A site that mixes small hydrophobic patches with charged and polar groups, many of them on loops, poses an awkward chemical problem: a binder must cover the nonpolar surface without depriving polar atoms of their partners. The target here, a multidrug transporter or one domain of it, presented such a site.

Target sequence: MNKLLVHIITGVENPSRSVLGFLVAKSAIEDGNDVTIFCAGDGVTSLHEITTSEMQGVGLGTLADHLVVLKEKGAKLYASGKSAQARGISKEQLESLGFTPATPNKLVELTFEADRVLIY

The starting design, a helical minibinder of 65 residues: NKLERAIQYLKQAKSNYKELIKLFREARKYAKAGDKEKKEVARSLISIYLFLFRLKIRKAIEALN

Here is the predicted structure of the unmutated complex.
Amino acid sequence: MNKLLVHIITGVENPSRSVLGFLVAKSAIEDGNDVTIFCAGDGVTSLHEITTSEMQGVGLGTLADHLVVLKEKGAKLYASGKSAQARGISKEQLESLGFTPATPNKLVELTFEADRVLIY
Amino acid sequence: NKLERAIQYLKQAKSNYKELIKLFREARKYAKAGDKEKKEVARSLISIYLFLFRLKIRKAIEALN
């Protein structure tokens, strides 16, 4: 089974691109792959408590629906703690969505462990 | 009906616009005070409420079909 890292750095500034990253991750885990998501930079704004339920992409469904499936199928979910803190997103908010706050070192580690990396 | 739905979305956009005004004032206040951390938090919230504002406008237009 292949290990895929989906690195999401786009957030509310381009909702379709952000949601597309989550949709691709969902498709990969539905195919039986080992999927990890790492949200960083502006990508963490998709996880803000007032945006998560509103995030949708043109023809791509909603972030909320994709997250249900990703969690159900055991995707590993990470978000940059520094990026979130800089944007007023608490560790508790990340954890409530199933995201583990992480560091740049963790992203590099995940990148070297992955078979392929996609960036959104 | 379609018009009532569109007006509901416009009211939500109006609420988001009011929040944007408050956040612009906060960002300027923190910038003048040299509080870069709070300035960046306010700027991040501005991007979030701008997204919500744009979304509600789009939904209002779509409700009219």

Every structure and effect described here was computed with a predictive model, not measured. The binder met the target along its second helix, from Val41 to Lys56. Each round tested substitutions in the parent, meaning the best design so far, and only a variant that ranked higher replaced it. All substitutions are in the binder, and target residues are identified as such.

## Round 1: F51Q

With F51Q, predicted binding was greatly reduced. Phe51, on the second helix, had rested against target Val12, Pro15, Thr51, Glu54 and Met55, whereas the glutamine variant could not be placed reliably. A polar amide was probably a poor replacement for a ring covering valine, proline and methionine.

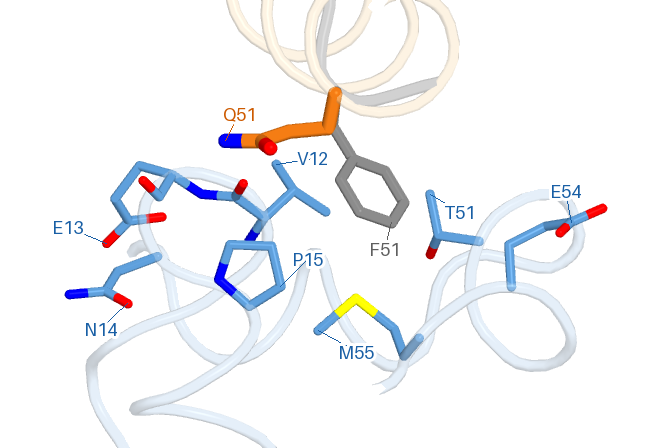
F51Q laid onto the parent's pose, with the old side chain gray, the new one orange, and target residues including Val12, Pro15 and Met55 blue. Here and below, any dashes link polar atoms that lie close in one sampled model; some don't hold up in repeat predictions, and the text doesn't count them.

## Round 2: I48Y

I48Y ranked lower than the parent. Like isoleucine, tyrosine lay against target Thr45, His48, Ile50 and Thr51, and it added a hydrogen bond to the backbone of target Arg87. The cost of fitting a rigid ring, or of taking its hydroxyl out of water, may have outweighed that bond.

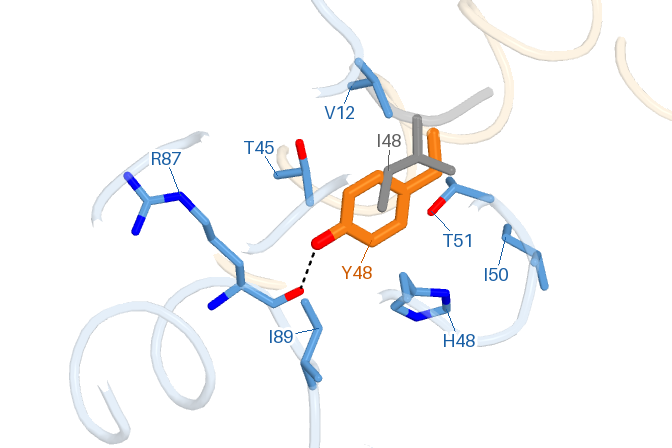
I48Y among target Thr45, His48, Ile50, Thr51 and Arg87.

## Round 3: S47L

S47L left predicted binding essentially unchanged. Ser47 had only grazed target Val12, and leucine merely brushed target Val12 and Asp42. Binder Arg43 gained a salt bridge to target Asp42 but also approached the positive target Arg87, so attraction and repulsion may have cancelled.

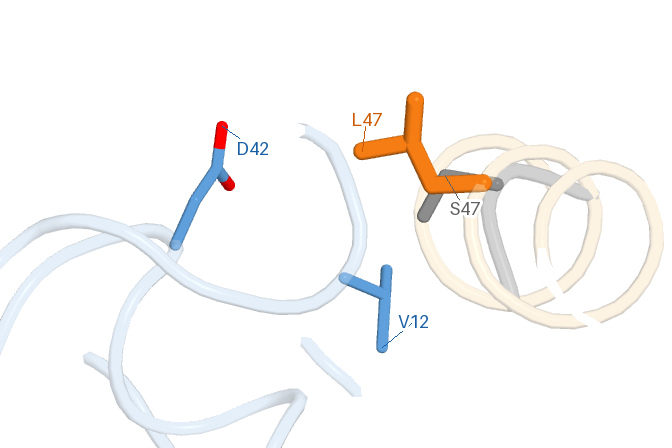
S47L beside target Val12 and Asp42.

## Round 4: K59G

K59G was computed to be neutral. Lys59, late in the second helix, had made glancing contact with target Glu54 and Gln56, and glycine made none that persisted. The lysine evidently contributed little.

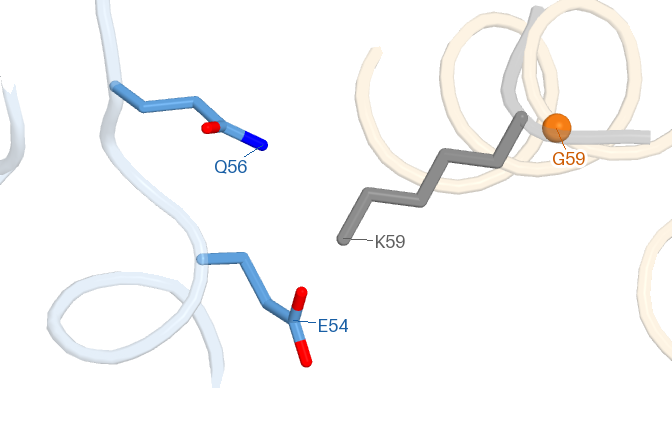
K59G near target Glu54 and Gln56.

## Round 5: F51L

F51L ranked far lower. The packing of Phe51 around target Val12, Pro15 and Met55 gave way to an uncertain binding mode. Because leucine is also hydrophobic, this suggested that the patch needed the size or flat shape of the ring as well.

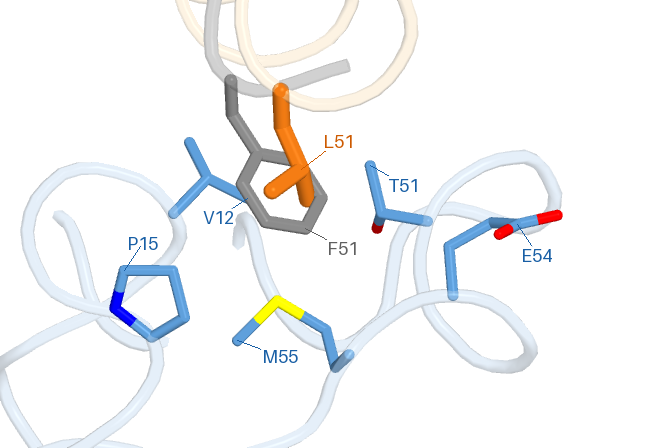
F51L with target Val12, Pro15, Thr51, Glu54 and Met55.

## Round 6: F24R

F24R improved predicted binding and was carried forward. Position 24 lay on the first helix, where neither residue kept contact with the target, so the contacts did not explain the gain. Arginine may simply have suited the binder's own surface better.

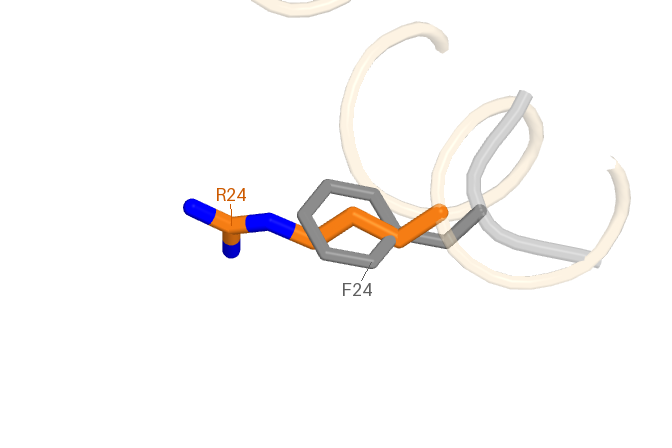
F24R, with no target residue close enough to be drawn.

## Round 7: S44M

S44M was computed to be unfavorable. Ser44 had sat against target Arg87; methionine kept that contact and reached target Thr45, but binder Val41 lost its packing against target Gly88. The longer side chain may have propped this part of the helix away from the loop.

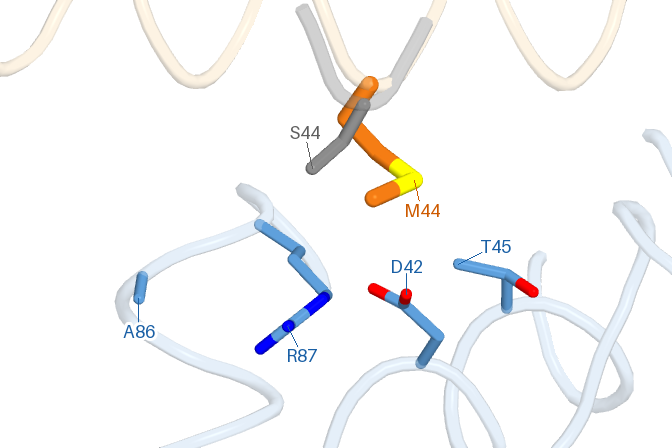
S44M with target Asp42, Thr45, Ala86 and Arg87.

## Round 8: E37F+Y49W+F51E+L52E

E37F+Y49W+F51E+L52E sharply reduced predicted binding, and no dependable complex emerged. In the parent, Glu37 had skimmed target Gln85, Tyr49 and Leu52 had covered target Ile50, and Phe51 and Leu52 had both met target Glu54. Two new carboxylates near that glutamate and its nonpolar neighbors were a plausible cause, though no substitution was isolated.

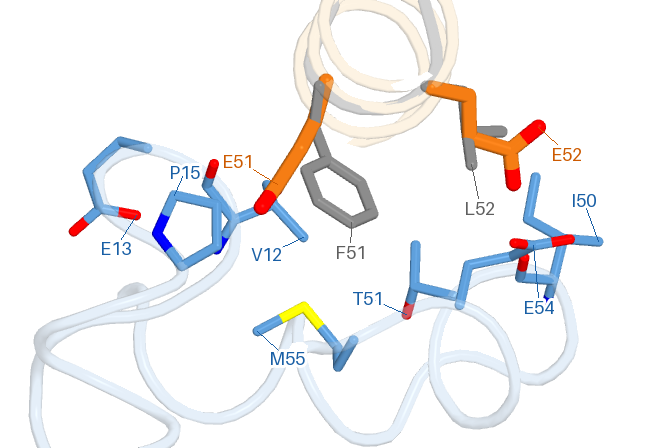
F51E and L52E laid onto the parent's pose, near target Val12, Ile50, Glu54 and Met55.

## Round 9: V41M+S44M+F51L+L52I

The variant V41M+S44M+F51L+L52I ranked far lower and had no well-defined placement. Val41 and Ser44 had engaged the target's Arg87 and Gly88 region, Phe51 its usual patch, and Leu52 target Ile50 and Glu54. F51L and S44M had each been unfavorable alone, so little could be learned about the other two.

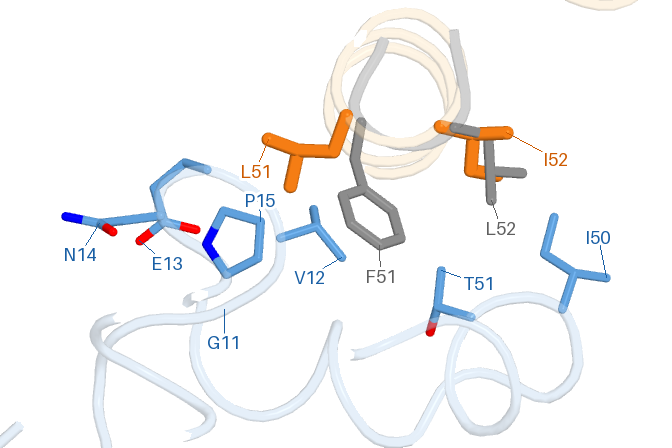
F51L and L52I laid onto the parent's pose, near target Val12, Pro15, Ile50 and Thr51.

## Round 10: E40Q+L45Y+F51L+R58E

E40Q+L45Y+F51L+R58E was computed to be strongly unfavorable. Leu51 retained only target Val12 from the patch that phenylalanine had spanned, in keeping with the idea that leucine was too small. Tyr45 added a hydrogen bond to the existing contact with target His48, without rescuing the set. Position 40 still grazed target Ala86, while position 58 lost its light touch on target Gln56.

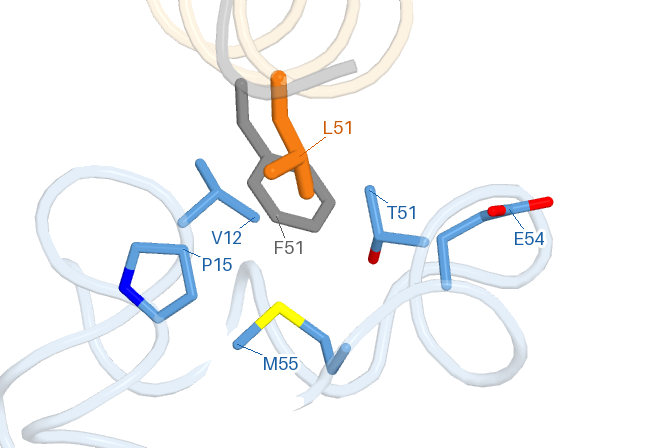
F51L beside target Val12, Pro15, Thr51, Glu54 and Met55.

## Round 11: I48M

I48M ranked higher and became part of the parent. Ile48 had been contacting target Val12, His48, Ile50 and Thr51; methionine exchanged target Val12 for Thr45. That contact alone could not explain the gain, since the lower-ranking Tyr48 had made it too. A flexible, unbranched, nonpolar chain may have fitted this surface better than either isoleucine or a ring.

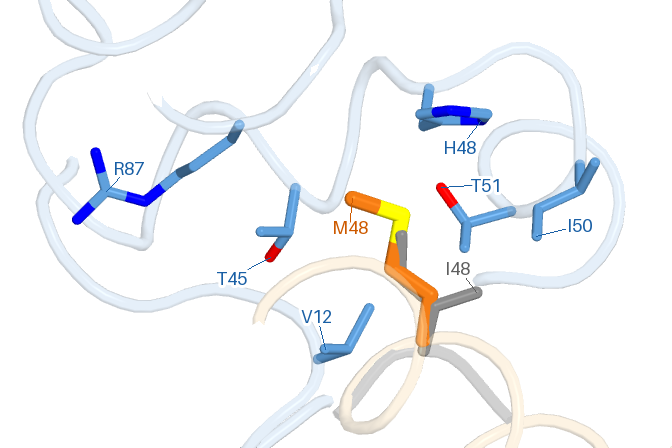
I48M among target Val12, Thr45, His48, Ile50 and Thr51.

## Round 12: E37Q+S44Q+L52N+K56H

With E37Q+S44Q+L52N+K56H, predicted binding was much reduced, and the binder's position became uncertain. The set replaced Lys56, which had formed a salt bridge with target Glu54, and put a polar amide where Leu52 had covered target Ile50. It also enlarged Ser44 beside target Arg87 and neutralized the peripheral Glu37. Any of these could have contributed.

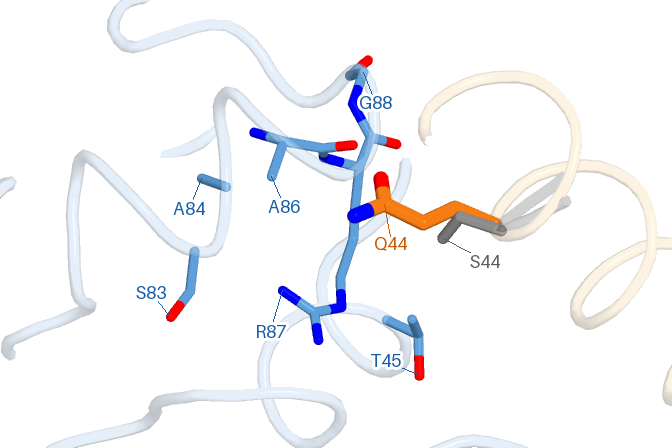
S44Q laid onto the parent's pose, near target Thr45, Ala86, Arg87 and Gly88.

## Round 13: K59N

K59N ranked about level with the parent. Lysine and asparagine each just reached target Gln56. Together with the glycine result, this marked position 59 as a tolerant edge of the interface.

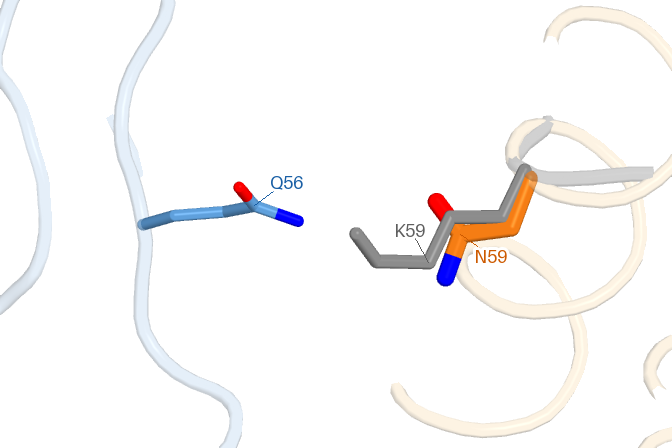
K59N beside target Gln56.

## Round 14: M48Q+Y49M+R58K+K59A

M48Q+Y49M+R58K+K59A ranked far lower, yielding no trustworthy arrangement of the two chains. Met48 and Tyr49 had both leaned on target Ile50, whereas Arg58 and Lys59 had only skimmed target Gln56. Making position 48 polar and removing the ring at 49 were therefore the likelier causes, although their effects were not separated.

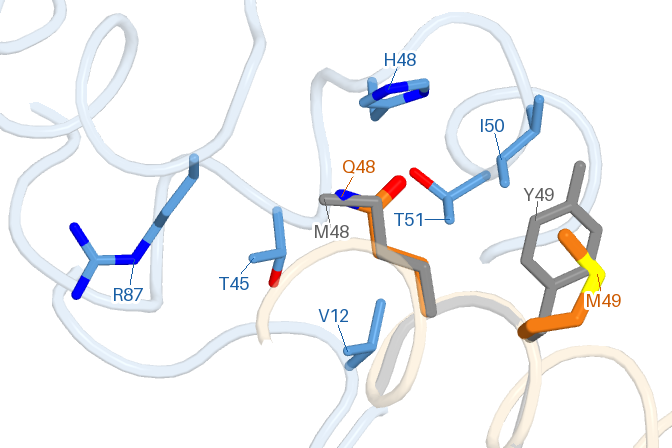
M48Q and Y49M laid onto the parent's pose, near target Thr45, His48, Ile50 and Thr51.

## Round 15: R58L

After R58L, predicted binding was about unchanged. Arg58 had made marginal contact with target Gln56, and leucine had no lasting partner on the target. Like its neighbor Lys59, the arginine seemed to lie outside the working part of the interface.

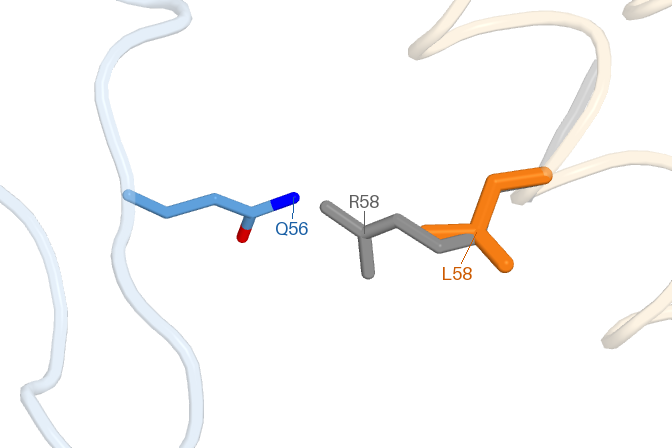
R58L near target Gln56.

## Round 16: V41I+S44T+S47Q+F51Y

V41I+S44T+S47Q+F51Y was computed to be highly unfavorable. Tyr51 formed hydrogen bonds to the backbone of target Glu54 and Gln56 but lost target Thr51. Meanwhile binder Met48 and Leu52 came off target Ile50, and binder Leu45 off target His48. Ile41 kept only target Gly88, Thr44 stayed on target Arg87, and Gln47 remained peripheral. The helix may have shifted, trading nonpolar packing for polar bonds, but the hydroxyl could not be singled out as the cause.

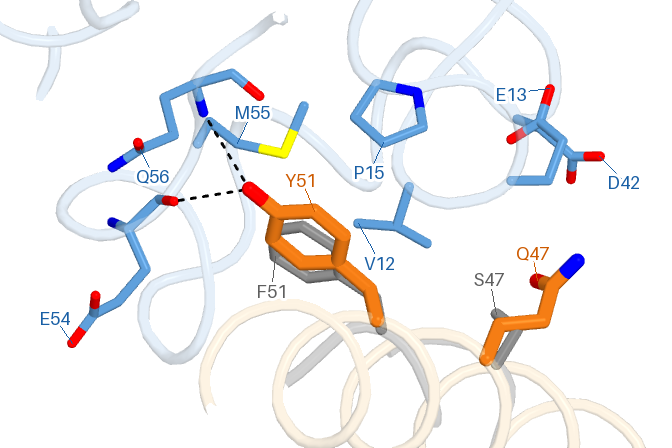
F51Y and S47Q with target Val12, Pro15, Asp42, Glu54, Met55 and Gln56.

## Round 17: Y17F+L23K+L45V+I46A

Y17F+L23K+L45V+I46A improved predicted binding, and all four substitutions were kept. Positions 17 and 23 on the first helix and 46 on the second had no persistent target contact before or after. Leu45 had rested on target His48, whereas valine only brushed target His48, Ile50 and Arg87. These contacts did not account for the gain, which may have arisen within the binder and belonged to the set as a whole.

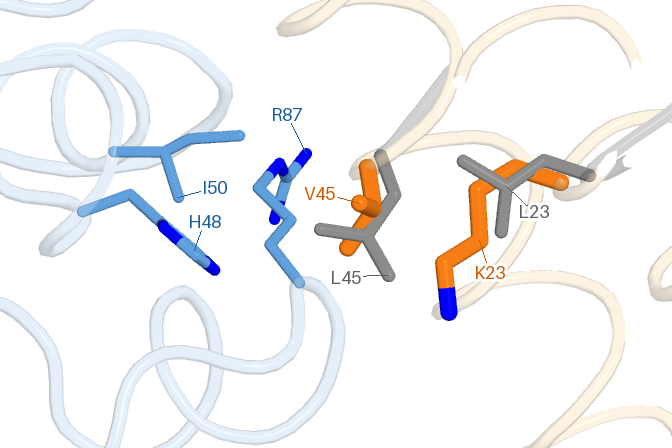
L45V and L23K, with target His48, Ile50 and Arg87.

## What this target wants from a binder

The best design carried Y17F+L23K+F24R+L45V+I46A+I48M. It ranked far higher than the start, and its interface was predicted with confidence.

Final sequence: NKLERAIQYLKQAKSNFKELIKKRREARKYAKAGDKEKKEVARSVASMYLFLFRLKIRKAIEALN

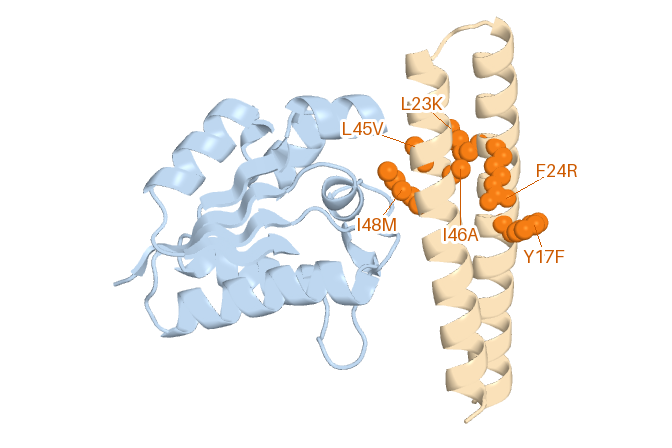
The final complex, with the target pale blue, the binder pale orange, and side chains that differ from the start as orange spheres.

The predictions favored one helix presenting a largely nonpolar stripe. Their clearest preference was phenylalanine at binder position 51, spanning target Val12, Pro15, Thr51, Glu54 and Met55. Glutamine and leucine each ranked far lower there, as did every combination that replaced it. At position 48, facing target Thr45, His48, Ile50 and Thr51, methionine was preferred to isoleucine, and isoleucine to tyrosine. At position 44, against target Arg87, the small serine was preferred to methionine.

Around these, the best design kept Val41 on target Arg87 and Gly88, Tyr49 and Leu52 on target Ile50, Leu55 along target Glu54 and Gln56, and Lys56 in a salt bridge with target Glu54. These contacts suggested nonpolar or aromatic side chains ending in a positive charge, though none of these positions was varied alone. Positions 47, 58 and 59 tolerated the single substitutions tried, and some gains came without any new firm contact, so the rest of the binder also deserved attention.

The predictions argued against shrinking Phe51, crowding position 44, and introducing polar or acidic groups into the nonpolar stripe. They also gave no reason to pursue hydrogen bonds at the expense of fit, since every variant in which a new tyrosine made one still ranked lower.